# An antibody Fv against Citreimonas salinaria DNA ligase

The site on this ATP-dependent DNA ligase from Citreimonas salinaria posed a problem of mixed chemistry. Leucines and isoleucines lay beside a polar, aspartate-rich loop, so a binder had to cover greasy surface while satisfying nearby charges and backbone groups. All structures and outcomes described here were computed, and none was measured.

Target, possibly a single domain of the enzyme: MAKSLALTYQPGKRAMLKYKVWKTADCVLGGIYHKKGTRSLDFLLLGLYDGEGLLHYVGRARIPTGGEAMGGILEQLAGEGGFTGRRPGSKDRWSGAERDYVPLRPLIVAEVSTELVSADFMRHGARVLRIRQDKNPDDCSIDQIR

Starting Fv: VH: EVQLQQSGPVLVKPGASVKISCKASGYTFTKYQMHWVRQSNGKSLEWIGRILPKRGLTSYKHNFKDKASLTVDKSSSTAYMELHSLTSEDSAVYYCARNLFGYWGQGTTLTVSS VL: QAVVTQESALTTSPGETVTLTCRSSTGAITTSNQVNWVQEKPDHLFTGLIAGTTNRLPGVPARFSGSLIGDKAALTITGAQTEDEAIYFCALYLGLPWVFGGGTKLTVL

Predicted starting complex, target first:
């Protein structure tokens, strides 16, 4: 179950009361998207394991500012493995074109924050907080976001 | 008490392969990654790679991906590193270290000489 | 091809505060990086001191602390003791490879 970061209440407004719950999760990097037509890194594709050991695509995160060096390192992880459950494959929202991704061997854990999860998916994307050297990728359970 | 006990020193000729062992005790072997590091000329440390013992997944520094092969035997809580196609440049002291580098083996001296 | 640079040698005295630094050729070390500190004593006796830049490992004396100072990672020994004479390595985690610095020989006189 993802850990709630904050709840805010905004008194005095006539608008509907809003609660934002930021959750954190330790996710495995299961793939990347490159920027269209380049080898520049665009998104990290996040995975979590179910109880049967399948790695599901659960969201994406933009590369943090200053993270350009990661692209070369991540390309060395490209290959077999990656997502074995739900996979990235949704078409580009505006063009309808299918967007290919590069699968990564599931060896890197990133702690991320996200504000909205539904149907085991980070609907508004995620922000990378840090790379976790202390977490075993095999222990990154989908229960963190349920 | 966490201990990592490595196999003894090895002397081999160029072109050989060797397999170095690292027996872990005092903790749950499958809960921690195992790293391998070498120290050349008693000076700098060079990270070789790591293995996740539960599923056996490995990653290597680029220049070691064809040089080293990491495996584990979960039933004996033992990690192994096999080094291939040895040359004199591979002479070094090789260490296993548990993730976070808090606990290290005693080192295995490898000498490659013709 | 990242290079991690440390002072080659430092000398201090018992009771003094000494700071060792760790610098990356790839740019500033920030909170998004992870830096570990390892101590080597004679006869290849390695132990870990700090993980995740600031987190003291179990059993490590409180005089050891890790931090970021400017664009570098730092290991500070507050009140150095004679048994702290050793070689200290930093290790920078770059997402896949760990890159070790060349080590700092600390002499305590």
């Amino acid at each position: 179950m993802a850990k709630s970061l904050a709840l805010t209440y905004q008194p005095g407004k006539r608008a509907m009361l809003k609660y934002k719950v930021w959750k954190t999760a330790d996710c495995v990097l299961g793939g990347i998207y490159h920027k269209k037509g380049t080898r520049s890194l665009d998104f990290l594709l996040l995975g979590l394991y179910d109880g049967e050991g399948l790695l599901h695509y659960v969201g994406r995160a933009r590369i943090p500012t200053g993270g350009e060096a990661m692209g070369g390192i991540l390309e060395q992880l490209a290959g077999e493995g990656g997502f074995t459950g739900r996979r990235p494959g949704s078409k580009d929202r505006w063009s309808g074109a299918e967007r290919d991704y590069v699968p990564l061997r599931p060896l890197i854990v990133a702690e991320v924050s996200t504000e909205l999860v539904s149907a085991d998916f980070m609907r508004h994307g995620a922000r990378v907080l840090r790379i976790r050297q202390d977490k075993n990728p095999d222990d990154c359970s989908i229960d963190q976001i349920r | 008490e966490v201990q990592l006990q490595q196999s003894g020193p090895v002397l081999v000729k160029p072109g050989a392969s060797v397999k170095i062992s690292c027996k872990a005790s005092g903790y749950t072997f499958t809960k921690y990654q195992m790293h391998w590091v070498r120290q050349s000329n008693g000076k700098s440390l060079e990270w070789i790679g790591r293995i996740l013992p539960k599923r056996g997944l490995t990653s290597y520094k680029h220049n070691f991906k064809d040089k080293a092969s990491l495996t584990v035997d979960k039933s004996s809580s033992t990690a192994y590193m096999e080094l291939h196609s040895l040359t004199s440049e591979d002479s070094a002291v090789y260490y296993c270290a548990r993730n976070l580098f808090g606990y290290w083996g005693q080192g295995t001296t490898l000498t490659v000489s013709s | 091809q990242a290079v991690v640079t440390q002072e080659s040698a430092l000398t201090t005295s018992p009771g003094e505060t000494v700071t060792l630094t760790c610098r990356s050729s790839t740019g500033a070390i920030t909170t998004s990086n992870q830096v570990n500190w390892v101590q080597e004593k004679p006869d290849h006796l390695f132990t870990g001191l700090i993980a995740g830049t600031t987190n003291r490992l179990p059993g490590v004396p409180a005089r050891f602390s890790g931090s970021l100072i400017g664009d570098k990672a730092a290991l500070t020994i507050t009140g150095a003791q004679t048994e702290d004479e050793a070689i200290y390595f930093c290790a920078l985690y770059l997402g896949l490879p760990w890159v070790f610095g060349g080590g700092t020989k600390l002499t305590v006189l």

Numbering runs sequentially along each chain, without an antibody numbering scheme. Each step altered the running best and was compared with it.

## CDR-H2 and CDR-L1

Step 1, heavy-chain L52M, gave a poorer predicted binder and was dropped. The leucine had rested against target L107 and P137, whereas the methionine variant could not be placed with confidence. A branched side chain may have fitted this nonpolar spot better than a longer, more flexible one.

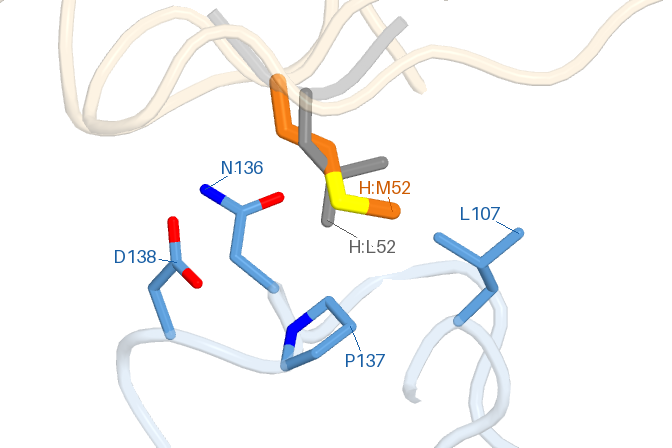
Heavy-chain L52M near target L107, P137 and D138, with the old side chain in gray, the new one in orange and target residues in blue. The close-ups each come from a single predicted structure, whose polar contacts are dashed; the description keeps to bonds found in a majority of the models.

In step 2, light-chain T31D ranked better and became the running best. Neither threonine nor aspartate kept a steady contact with the target, so the contacts did not explain the gain.

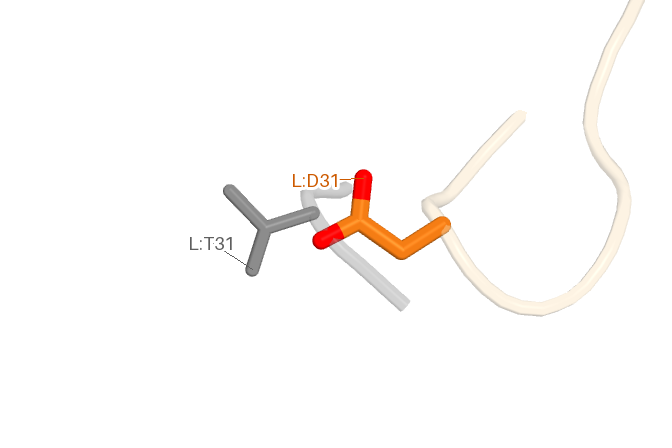
Light-chain T31D, with no target residue close enough to be drawn.

With light-chain Q34P in step 3, the modelled interface deteriorated, and glutamine stayed. It had hydrogen-bonded to target Q133 and the backbone of I131. Proline lay against both residues but could form neither bond, a plausible cost in this setting.

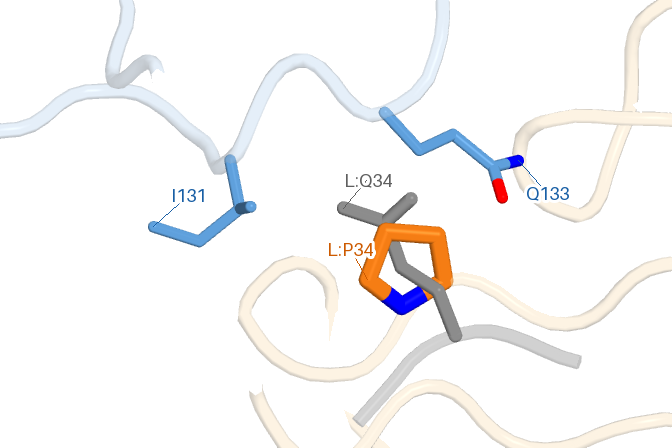
Light-chain Q34P beside target I131 and Q133.

## The heavy chain along the polar loop

Step 4 combined heavy-chain T30D/T58I/N99L with light-chain G95A and ranked far worse, leaving no reliable pose. Before the change, the backbones of heavy-chain T30 and T58 had hydrogen-bonded to target N136 and R105, respectively. Heavy-chain N99 had bonded to the backbone of target Q133, and light-chain G95 had grazed target I73 and I108. A leucine side chain cannot supply the asparagine's bond, but the loss could not be assigned to any one substitution. All were discarded.

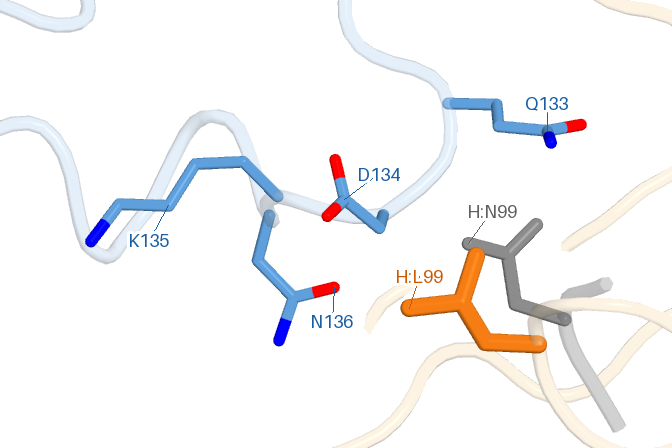
Heavy-chain N99L beside target Q133, D134, K135 and N136.

Heavy-chain R55Y, step 5, was predicted to weaken binding greatly and was not kept. The arginine had lain against target Y49 and formed a salt bridge with D138, while the tyrosine variant had no dependable placement. Tyrosine offers a flat surface but no positive charge, which suggested that the pairing with D138 mattered.

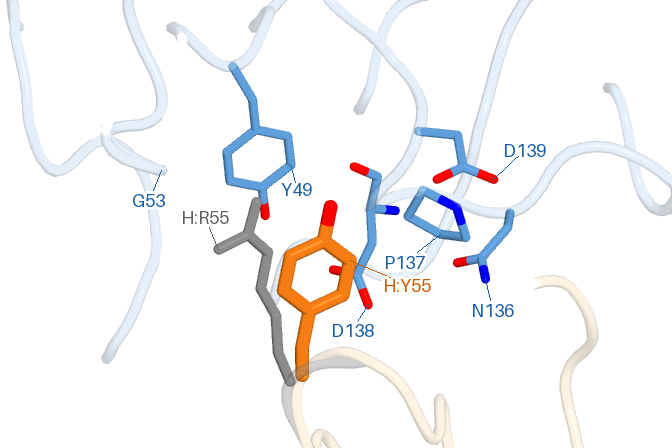
Heavy-chain R55Y, laid onto the earlier design's pose, with target Y49, N136, D138 and D139.

Step 6, heavy-chain L52H, produced a much poorer predicted binder, so leucine remained. Its contacts with target L107 and P137 again gave way to an uncertain pose. Since both a polar ring and the nonpolar methionine had fared worse, the position probably depended on leucine's shape as well as its hydrophobicity.

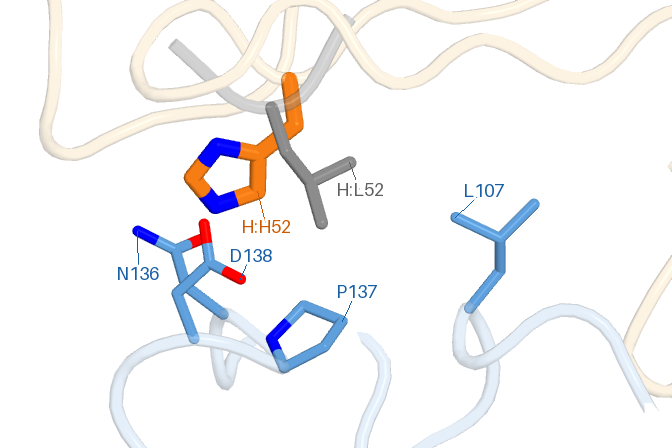
Heavy-chain L52H near target L107, N136, P137 and D138.

## The light-chain loops

The modelled interface improved greatly with light-chain S32Y in step 7, and this became the running best. Serine had only brushed target G66, but tyrosine spread across P64, G66, G67, M70 and I131. Glycines leave the backbone exposed, and a broad ring was probably well suited to covering it along with the nonpolar side chains nearby. Elsewhere, heavy-chain R55 gained a backbone hydrogen bond to target D138, heavy-chain R50 lost its bond to the target L107 backbone, and light-chain L96 left target L77.

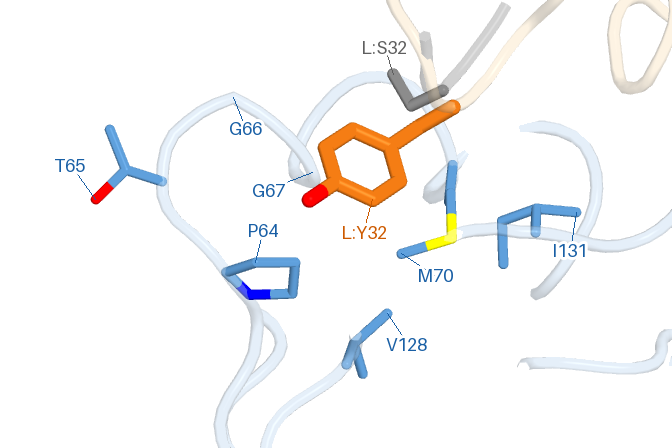
Light-chain S32Y among target P64, G66, G67, M70 and I131.

In step 8, light-chain L96P ranked far worse and was set aside. Leucine had contacted target Q76, whereas proline met L77 and L107, and heavy-chain R50 regained its bond to the L107 backbone. These seemingly favorable contacts did not account for the drop.

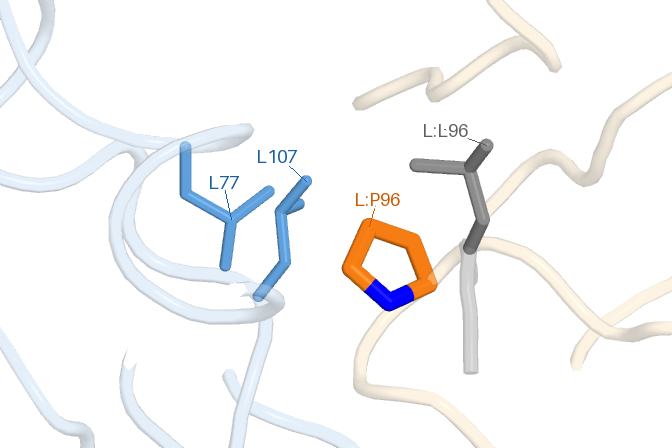
Light-chain L96P with target L77 and L107, the old binder laid onto the new pose.

Step 9 tried light-chain Q34P on the design carrying Y32, and it was again predicted to weaken binding. The hydrogen bonds to target I131 and Q133 became glancing contacts. Light-chain D31 gained a backbone-to-backbone bond with target I131, and light-chain Y32 reached V128 and R130. However, heavy-chain T30 lost its bond to target N136, while heavy-chain L52 lost its contact with D138 and R55 its backbone bond there. The light chain's gains may have come at the heavy chain's expense, and the running best was unchanged.

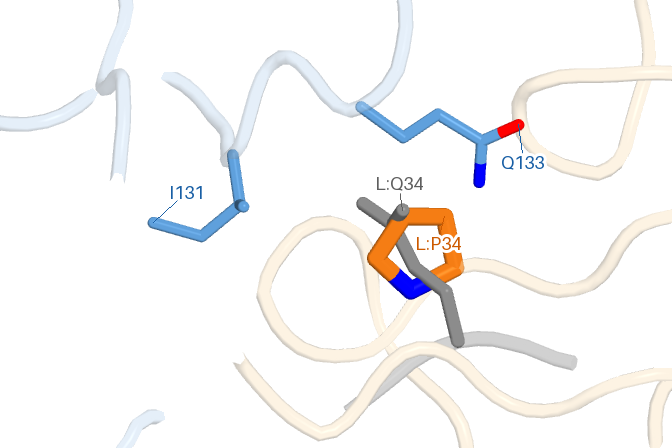
Light-chain Q34P next to target I131 and Q133.

Light-chain Y93I made a poorer predicted binder in step 10 and was dropped. Tyrosine had lain against target Q133, while isoleucine contacted I73 instead. Light-chain Q34 and L96 gained contact with target Q133 and L77, respectively, but heavy-chain L52 lost D138. The aromatic ring probably covered Q133 in a way the shorter side chain could not.

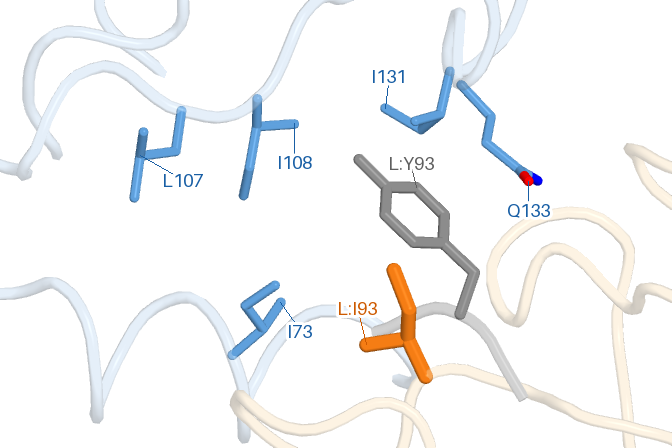
Light-chain Y93I with target I73, I131 and Q133.

Step 11, light-chain P97L, was predicted to strengthen binding and was carried forward. Proline had skimmed target I73 and Q76, and leucine made similarly faint contact with L77. The neighboring light-chain L96, though, now settled against target L77. The benefit may have been indirect, with removal of the proline letting the loop adjust to the target helix.

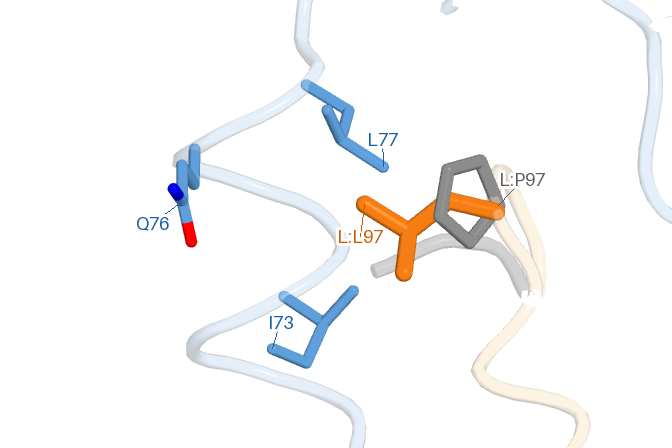
Light-chain P97L near target I73, Q76 and L77.

## CDR-H3 and the surroundings of target Q133

The modelled interface deteriorated sharply in step 12 with heavy-chain N99S, so asparagine was retained. It had hydrogen-bonded to the backbone of target Q133, and the serine variant found no trustworthy pose. Serine is also polar but may have been too short to reach.

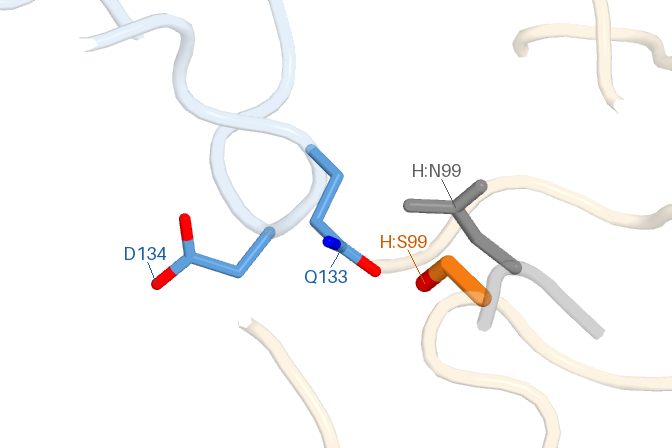
Heavy-chain N99S beside target Q133 and D134.

Step 13 joined heavy-chain Q33I/L100P with light-chain Q34P/L96P, giving a better predicted binder and a new running best. At heavy-chain position 33, faint contacts with target Q133, K135 and P137 became firmer packing against N136. At heavy-chain position 100, leucine's contacts with target Q133 and D134 dwindled to a light touch on Q133. Light-chain P34 gave up the glutamine's hydrogen bonds but rested on target Q133, and light-chain P96 kept the leucine's contacts with target L77, L107 and I108.

Light-chain D31 also met target R130 and paired backbones with I131. Heavy-chain R50 recovered its bond to the target L107 backbone, while heavy-chain L52 lost contact with that residue. Both light-chain prolines had ranked worse alone on earlier designs, so their effects apparently depended on their surroundings. No single substitution could be credited.

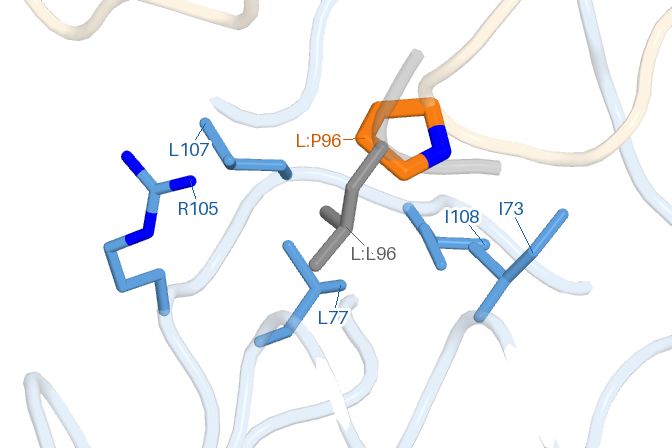
Light-chain L96P among target I73, L77, L107 and I108.

Step 14, heavy-chain N99D with light-chain D31T/Y93L/W98F, ranked far worse and was discarded. Heavy-chain D99 lost the bond to the target Q133 backbone and only grazed Q133 and D134. Light-chain T31 preserved the aspartate's contacts with target R130 and I131 and added a bond to the L129 backbone. Light-chain L93 and F98 still touched target Q133, but L93 no longer reached I131. Light-chain N36 also lost its bond to target Q133, and light-chain P96 left L107. Eroded hydrogen bonding around Q133 was a plausible cause, though the substitutions were not tested separately.

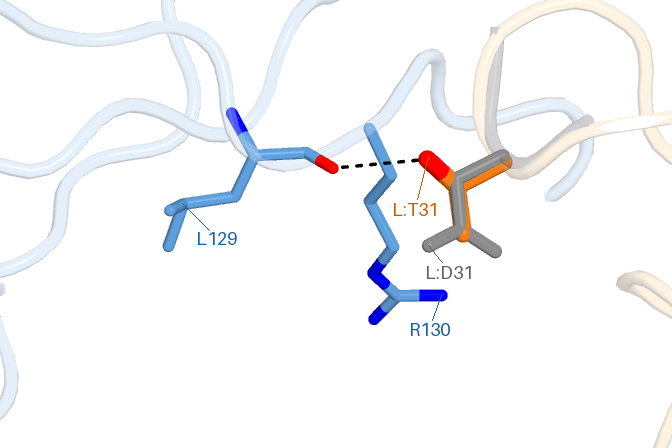
Light-chain D31T beside target L129 and R130.

## The whole interface

The best design came from step 13 and carried heavy-chain Q33I/L100P and light-chain T31D/S32Y/Q34P/L96P/P97L. It ranked far better than the start and had a confidently predicted interface.

Its sequence: VH: EVQLQQSGPVLVKPGASVKISCKASGYTFTKYIMHWVRQSNGKSLEWIGRILPKRGLTSYKHNFKDKASLTVDKSSSTAYMELHSLTSEDSAVYYCARNPFGYWGQGTTLTVSS VL: QAVVTQESALTTSPGETVTLTCRSSTGAITDYNPVNWVQEKPDHLFTGLIAGTTNRLPGVPARFSGSLIGDKAALTITGAQTEDEAIYFCALYLGPLWVFGGGTKLTVL

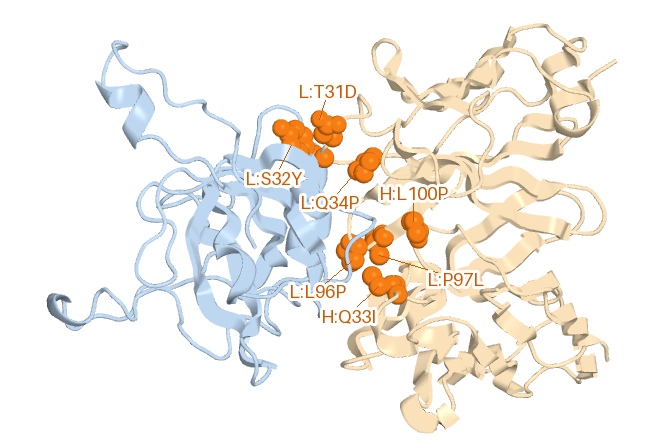
The whole final complex, with the target in pale blue, the binder in pale orange and side chains that differ from the start as orange spheres.

The predictions favored surrounding target Q133 with hydrogen-bonding amides at heavy-chain N99 and light-chain N36, and aromatic rings at light-chain Y93 and W98. Of these, only N99 and Y93 were tested singly. Near target P137 and D138, they favored a branched leucine at heavy-chain 52 and a positively charged arginine at heavy-chain 55. The clearest gain came from a broad ring at light-chain 32, over the target's P64 to G67 loop and I131. Nonpolar contact from light-chain 96 covered target L77, L107 and I108, while aspartate at light-chain 31 and leucine at 97 helped for less certain reasons.

The changes to avoid, by these predictions, were shortening heavy-chain N99, removing the charge of heavy-chain R55, putting methionine or histidine at heavy-chain 52, and replacing the ring of light-chain Y93. Prolines at light-chain 34 and 96 were favored only as part of a combined change.